Editing an antibody against a MmcQ/YjbR family protein

The target is a MmcQ/YjbR family DNA-binding protein from Bacillales: MKSKQGMDMLERVRAICSPLPDVEEVIDGFGHNVMKVRGKTFIMMGENDGFPSLSLKSSKEEQFLLLEKGGYIKTPYIGQHGWVSLDKAAAPDWSGLSVLIKEAYLLAAPKKLVKQVLESDENKGSVGVE

The starting antibody Fv, with its heavy chain (HC) and light chain (LC) each numbered sequentially: VH: EVKLVESGGGLVQPGGSRKLSCAASGFDLLKEFMAWVRQAPGKGPEWVAFIRMLVGVKYYADTVTGRFTISRENAKNTLYLEMSSLRSEDTAMYYCARYGSDDEIGFLLIYWGQGTSVTVSS VL: DVVMTQTPLSLPVSLGDQASISCRSSQSVQNSYGESSFHWYLQKPGQSPKLLIYKISNRFSGVPDRFSGSGSGTDFTLKISRVEAEDLGVYFCSQLLYWRATFGGGTKLEIK

This is the structural model for those sequences.
């Protein structure tokens, strides 16, 4: 990411991922900013003509619901595997995106990390603060 | 064998409370999309609550908002419906149901439990 | 909410008869894929509803080919070419554009 808009988006994604265990950020062979957990990619970010893109691992069920809601599209080439991308015409809803990014992580993460994160959420959710 | 078993129904007075359970067996609820659906005697089914199990996102029908709470306990493979401020209009058979996970069928209610009856009467 | 209106409420038949059940939605049930999210369920006595037909005309697994669904716009029809005893029960039409299903009031298929 090189544009101001792309760097701002990357920083927000980084902030959302920071409490998640074992997240690794790498630059792939095509120059994308990629988030992985234990070798499994769950976020891909790039730029085309200065316009940032954000793609997330999801499920077929969630993809259906997101496309119905609007603001998302099937990710080119891998959308058949449940990936979605933020629609260029839509302003990001970062509250909704934080949930989707966490879901993307949980779909990619091994069972042990999924259990760890979900147990942490149950404790925080019951308090509603931290 | 895939099963959904509801429990916790019964007779309750108006203004009372109940907690319904839905125990899943033969599959893991963790990545599923689940609902509570009720059916009053002689009526069609009525959707009441929805949950994305993995992330805990929830939605409610307007008829129950503020009175009912859907929740999950992942360790027990169990879905709950906490009902409060119960009214005679809440009298129904309550089903838990699983949305589709089949690529061809897409997103619709396929698997239903046997139901548990809630009767609100003084 | 999308209101689903079924007719008739009761449909008495003899075994072997053809049966036809109608359903009308208060608005379009077409999703963003261009598919109508319109379905039929059968509920036998003492049982929960069971999926019968999905997306207007597709039979769910194990559903005999004597069941057929049709429709367009807001008008939908379920037909049974030759009623058998196992077909008796209450039929519900349904829409599911999102997670918020709505159902018709039901049509009871019963013996004359």
């Amino acid at each position: 990411m090189k544009s101001k808009q792309g760097m701002d988006m990357l920083e927000r994604v980084r902030a959302i991922c920071s409490p998640l265990p074992d997240v690794e950020e790498v630059i792939d062979g095509f120059g994308h900013n990629v988030m992985k957990v234990r070798g499994k990619t769950f976020i891909m970010m790039g730029e085309n003509d200065g316009f940032p893109s954000l793609s997330l691992k999801s499920s077929k069920e969630e993809q259906f619901l997101l496309l119905e809601k609007g603001g998302y599209i099937k990710t080119p080439y891998i959308g058949q595997h449940g990936w979605v991308s933020l629609d260029k015409a839509a302003a990001p809803d970062w509250s909704g995106l934080s949930v989707l990014i966490k879901e993307a992580y949980l779909l990619a993460a091994p069972k042990k990390l999924v259990k760890q994160v979900l147990e942490s959420d149950e404790n925080k959710g019951s308090v509603g603060v931290e | 064998e895939v099963k959904l078993v509801e429990s916790g129904g019964g007779l309750v007075q108006p203004g009372g409370s109940r907690k319904l359970s839905c125990a899943a067996s033969g599959f893991d609820l963790l990545k599923e999309f689940m609902a509570w659906v009720r059916q009053a005697p002689g009526k069609g089914p009525e959707w009441v609550a929805f949950i994305r199990m993995l992330v805990g996102v929830k939605y409610y029908a307007d008829t129950v908002t503020g009175r009912f709470t859907i929740s999950r306990e992942n360790a027990k493979n169990t879905l709950y419906l906490e009902m409060s401020s119960l009214r005679s209009e809440d009298t129904a058979m309550y089903y838990c149901a699983r949305y589709g996970s089949d690529d061809e069928i897409g997103f619709l209610l396929i698997y239903w439990g046997q139901g548990t009856s809630v009767t609100v009467s003084s | 909410d999308v209101v689903m209106t079924q007719t008739p409420l009761s449909l008495p038949v003899s075994l072997g008869d053809q049966a036809s059940i109608s359903c009308r939605s208060s608005q379009s049930v077409q999703n963003s894929y261009g598919e109508s999210s319109f379905h039929w369920y059968l509920q036998k006595p003492g049982q929960s509803p069971k999926l019968l037909i999905y997306k207007i005309s597709n039979r769910f697994s194990g559903v005999p080919d004597r069941f057929s669904g049709s429709g367009s716009g807001t008008d939908f029809t379920l037909k049974i070419s030759r009623v058998e005893a196992e077909d008796l029960g209450v039929y519900f039409c349904s829409q599911l554009l999102y997670w918020r299903a709505t159902f018709g009031g039901g049509t009871k298929l019963e013996i004359k």

All structures and binding effects described here are computed predictions, and none has been measured.

Q: What happens with HC F107Y in CDR-H3 and LC Y33A in CDR-L1?

A: The variant scores below the starting design, which remains the running best. HC Y107 rests against target E61, F64 and L65, just as the phenylalanine did. LC A33, however, gives up the tyrosine's packing on target F64 and L67, and HC D103 stops packing on target K60. Removing a ring from a hydrophobic patch is a plausible cost, though the added hydroxyl could also contribute.

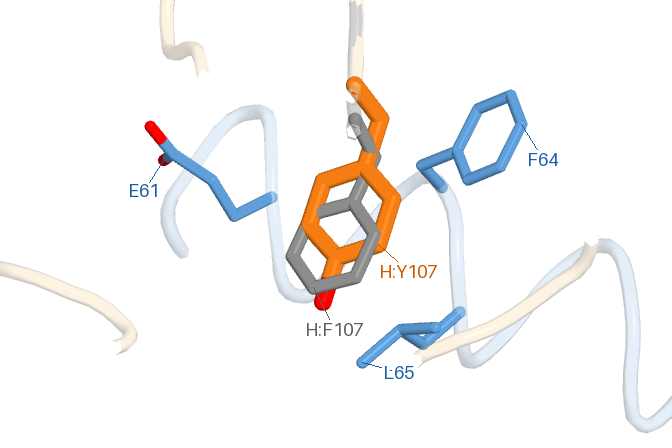
HC F107Y beside target E61, F64 and L65, with the old side chain in gray, the new one in orange and target residues in blue. Only one of the repeated predictions is pictured each time, with dashes for its possible hydrogen bonds; the description keeps to bonds found in a majority of the models.

Q: How does LC Y33F fare together with LC L97G in CDR-L3?

A: This pair is predicted to weaken binding and is dropped. LC F33 keeps the contacts with target F64 and L67. LC L97 only grazed target F64 and E68, but glycine makes no lasting contact, and the pose shifts. The leucine may help shape its loop, although the two edits cannot be judged separately.

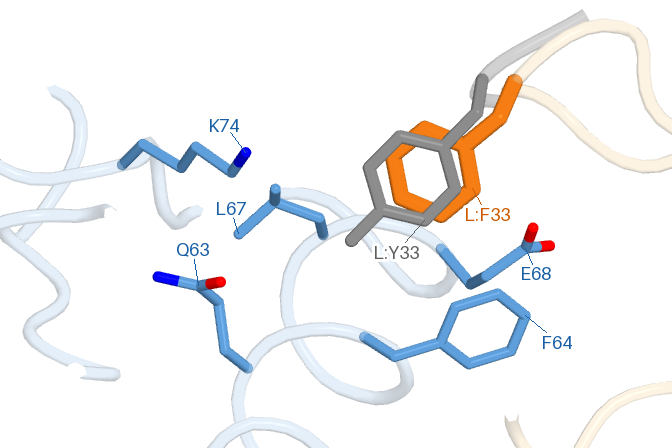
LC Y33F with target F64, L67 and E68.

Q: What about HC K31F in CDR-H1 with LC Y98R in CDR-L3?

A: The variant scores about level with the running best and is not kept. HC F31 loses the lysine's contact with target L107. LC Y98 packed on target E68 and hydrogen-bonded to its backbone, whereas arginine merely brushes the area, forming no salt bridge. HC R52 also loses its salt bridge to target E62. New packing between HC L30 and target L118 may offset these losses.

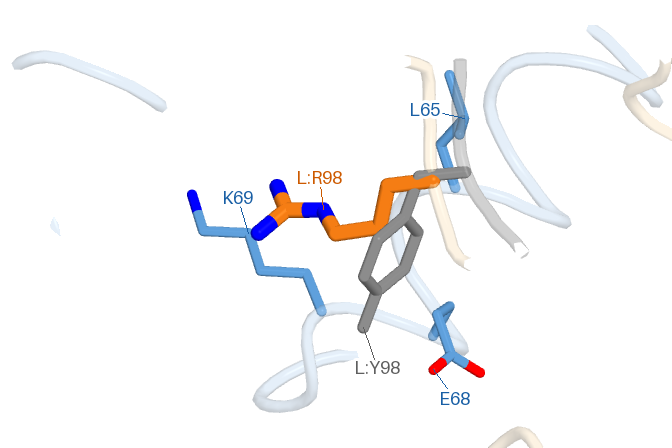
LC Y98R with target L65, E68 and K69.

Q: What does HC K31Y do alone?

A: It is predicted to strengthen binding, and it becomes the running best. Position 31 trades contact with target L107 for packing on target K111, whose long aliphatic stem suits an aromatic ring. Nearby, HC D28 forms a salt bridge with K111 and HC L30 reaches target L118. Removing a positive charge near K111 may help this loop settle. Elsewhere, HC S101 takes over packing on target K60 from HC D103, and the bridge from HC R52 to target E62 is lost.

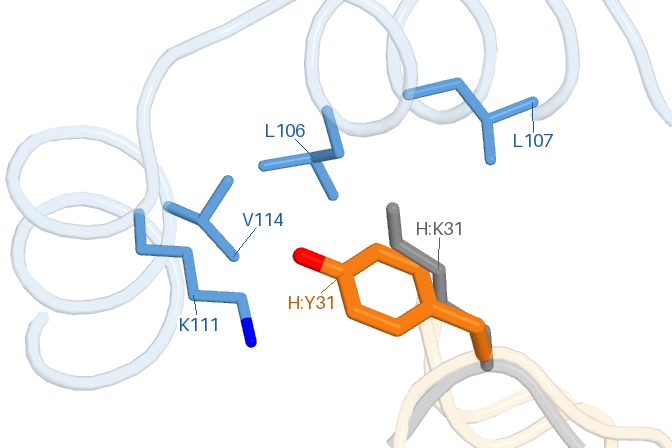
HC K31Y with target L107 and K111.

Q: What comes of HC R52E in CDR-H2 plus LC S32T in CDR-L1?

A: The variant scores far below the running best and is discarded. HC R52 had a salt bridge with target E103, while LC S32 packed on and hydrogen-bonded to target E68. The edited antibody cannot be placed reliably, so its contacts are unknown. Repulsion is a likely explanation, since the new glutamate would face target E62 and E103, but the threonine is not cleared.

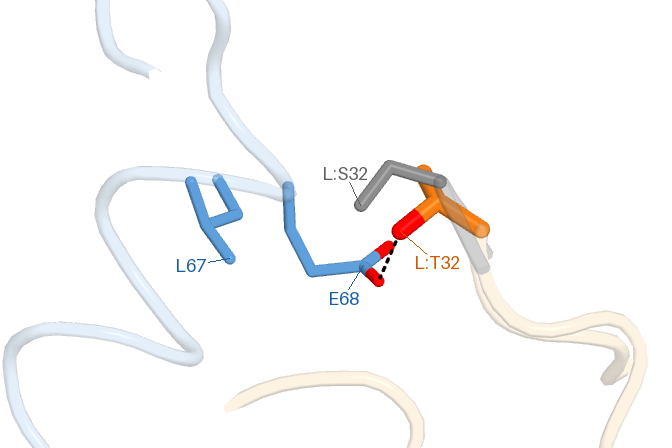
LC S32T with target L67 and E68.

Q: How does the complex respond to HC F33H in CDR-H1?

A: The edit is predicted to destabilize it and is not carried forward. The phenylalanine lay across target E61, E62 and L65, and histidine replaces that packing with a hydrogen bond to E62. HC R52 regains its bridge to E62, but HC S101 loses its packing on target K60 and E61. This spot apparently values a broad nonpolar face over an extra polar bond.

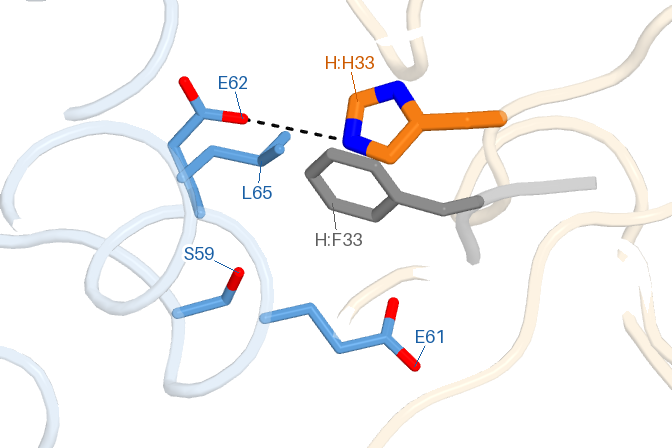
HC F33H with target E61, E62 and L65.

Q: What is the effect of HC L54F in CDR-H2?

A: Binding is predicted to weaken, so leucine stays. The ring keeps the contacts with target L106 and L107 and adds E103 and V114. Its neighbor HC V55, though, comes away from target V99 and E103, and LC S32 loses a hydrogen bond to target E68. The extra bulk may disturb the fit around it by more than the new contacts repay.

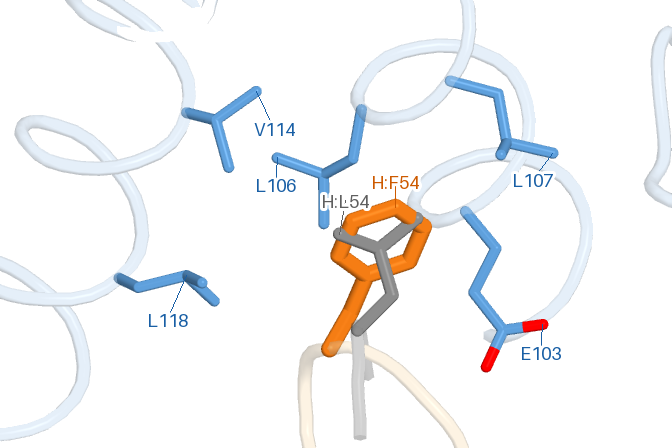
HC L54F with target E103, L106, L107 and V114.

Q: Where do HC Y31F and the CDR-H2 edit HC Y59S leave the design?

A: They score below the running best, and neither is kept. HC F31 leaves target K111 and only skims L107, and the salt bridge from HC D28 to K111 disappears. HC S59 loses most of the tyrosine's contact with V129 and E130 at the target's C-terminus. Phenylalanine at 31 has now missed K111 in two settings, which suggests a role for the hydroxyl, but either edit could cause this drop.

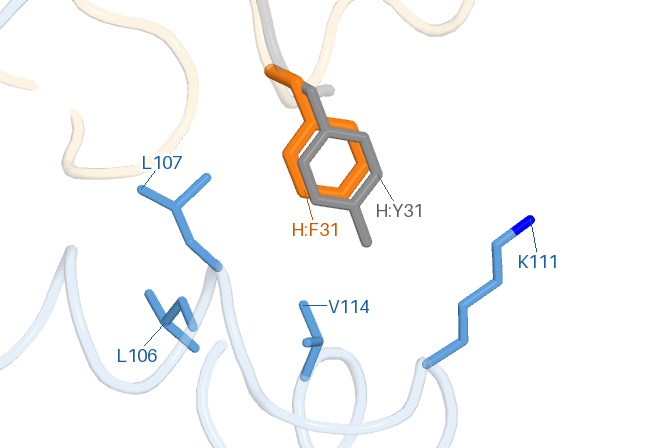
HC Y31F with target L107 and K111.

Q: What follows from HC L30K in CDR-H1 and HC D103T in CDR-H3?

A: Together they are predicted to weaken binding sharply, and both are dropped. HC K30 loses the leucine's packing on target L118. HC T103 still touches target K60 but cannot replace the aspartate's salt bridge. The bridge from HC D28 to target K111 goes too. The variant makes the binder more positive near target lysines and removes a hydrophobic contact, and either could be costly.

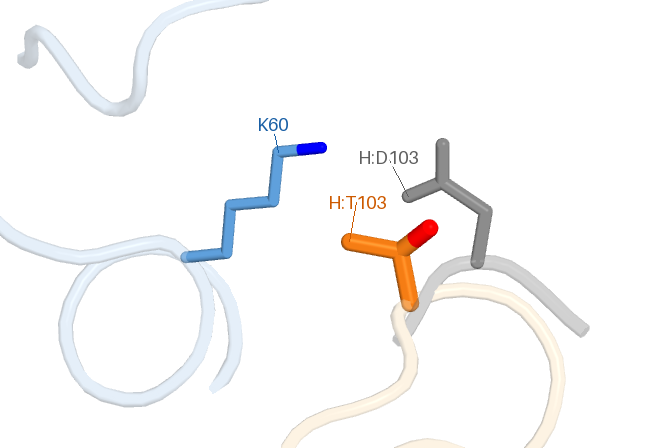
HC D103T with target K60, the old binder overlaid on the new pose.

Q: How about HC M53H in CDR-H2 with HC S101A in CDR-H3?

A: The pair is predicted to stabilize the complex, giving a new running best. HC M53 had no stable contact, while histidine packs on target L107. HC A101 keeps the serine's contacts with target K60 and E61 and adds F64, a natural partner for a methyl group. HC R52 recovers its bridge to target E62, and HC L54 and V55 gain contacts with target E103 and K102, respectively. The credit cannot be divided between the edits.

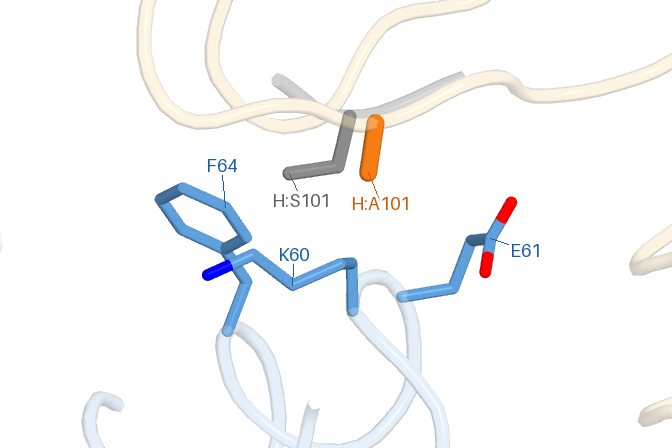
HC S101A with target K60, E61 and F64.

Q: What happens when HC R52K is combined with LC L97F?

A: The variant scores above the running best and replaces it. Arginine bridged target E62 and E103, whereas lysine keeps the positive charge and concentrates on E62, packing against it as well as bridging it. HC H53 switches from target L107 to a hydrogen bond with target S59. LC F97, like the leucine, hardly meets target E68, though LC N31 and S32 make new contacts there. The contacts do not reveal which edit drives the gain.

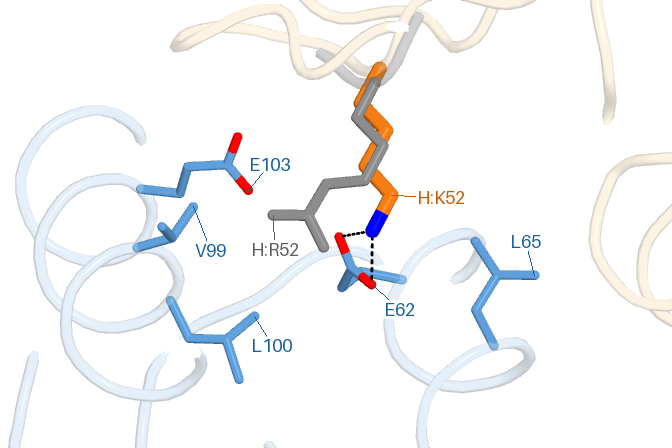
HC R52K with target E62 and E103.

Q: In this background, what do HC F33H and LC Y98T do?

A: A large loss of binding is predicted, and the running best stands. HC H33 again hydrogen-bonds to target E62, and it packs on E61 but no longer on E62 or L65. LC T98 keeps a backbone hydrogen bond with target E68 while losing the tyrosine's packing on L65, E68 and K69. HC F33H was already unfavorable alone, and taking away another ring around target L65 plausibly compounds the damage.

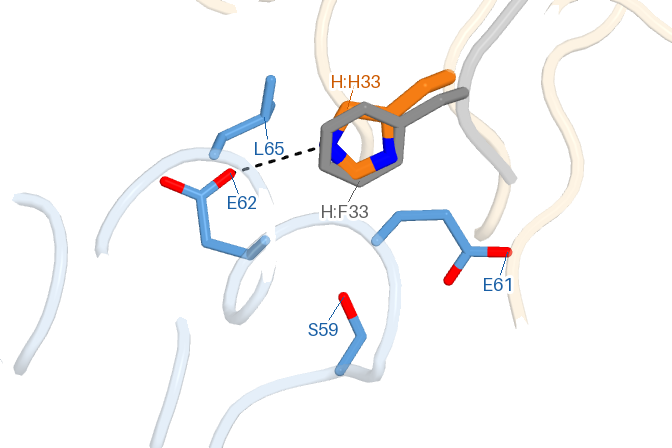
HC F33H with target S59, E61, E62 and L65.

Q: How do LC S32L and LC Y98F compare with the running best?

A: Predicted binding is essentially unchanged, and the pair is not adopted. LC F98 preserves the packing on target L65, E68 and K69, though the backbone hydrogen bond is lost. LC L32 lacks the serine's hydrogen bond to the E68 backbone and makes only glancing contact. These polar bonds appear to be dispensable here.

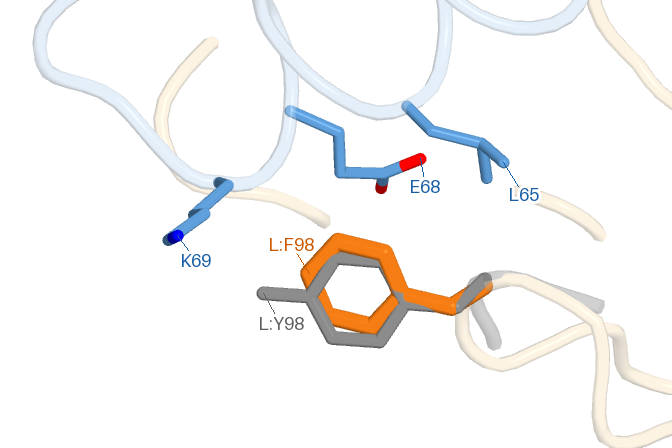
LC Y98F with target L65, E68 and K69.

Q: And LC Y98F by itself?

A: It scores about the same as the running best, so tyrosine stays. The ring packs on target L65, E68 and K69, and the backbone hydrogen bond with E68 survives. HC V55 gains contact with target V99 while HC Y31 loses K111. The hydroxyl at LC 98 seems to add little.

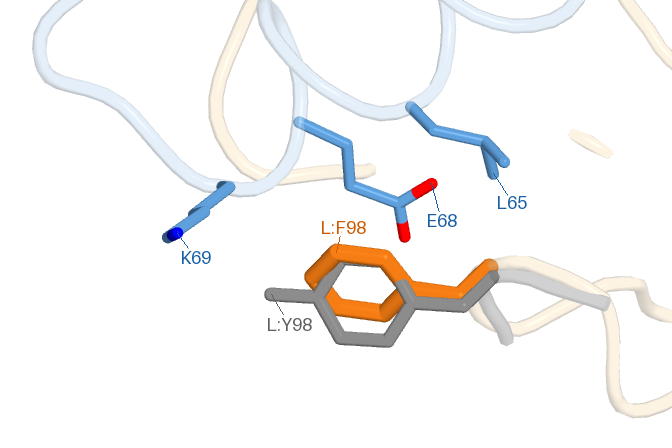
LC Y98F alone, with target L65, E68 and K69.

The best design overall carries HC K31Y, R52K, M53H and S101A with LC L97F. It scores far above the start, and its interface is predicted with confidence.

Its sequence is: VH: EVKLVESGGGLVQPGGSRKLSCAASGFDLLYEFMAWVRQAPGKGPEWVAFIKHLVGVKYYADTVTGRFTISRENAKNTLYLEMSSLRSEDTAMYYCARYGADDEIGFLLIYWGQGTSVTVSS VL: DVVMTQTPLSLPVSLGDQASISCRSSQSVQNSYGESSFHWYLQKPGQSPKLLIYKISNRFSGVPDRFSGSGSGTDFTLKISRVEAEDLGVYFCSQLFYWRATFGGGTKLEIK

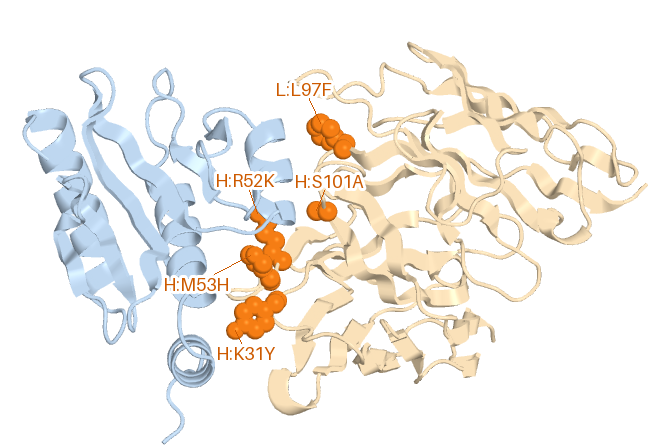
The final complex, with the target in pale blue, the binder in pale orange and side chains that differ from the start as orange spheres.

The predictions favor a binder that covers the target helix from K60 to K69 with nonpolar surface. HC F33, HC F107, LC Y33, LC Y98 and LC W99 supply the rings, and HC A101 fits beside target F64. Phenylalanine serves as well as tyrosine at LC 98. Along the target stretch from K102 to L118, the favored design uses aliphatic side chains at HC 30, 54 and 55 and tyrosine at HC 31.

Around that packing, the predictions favor complementary charges: HC K52 for target E62, HC D103 for target K60 and K74, and HC D28 for target K111. HC E32 still lies near the like-charged target E61, and no variant tests it.

The edits to avoid on their own evidence are histidine at HC 33 and phenylalanine at HC 54. Paired edits also warn, less directly, against an acid at HC 52, lysine at HC 30, losing the charge at HC 103, and shrinking HC 59 or LC 33, 97 or 98 to a small residue.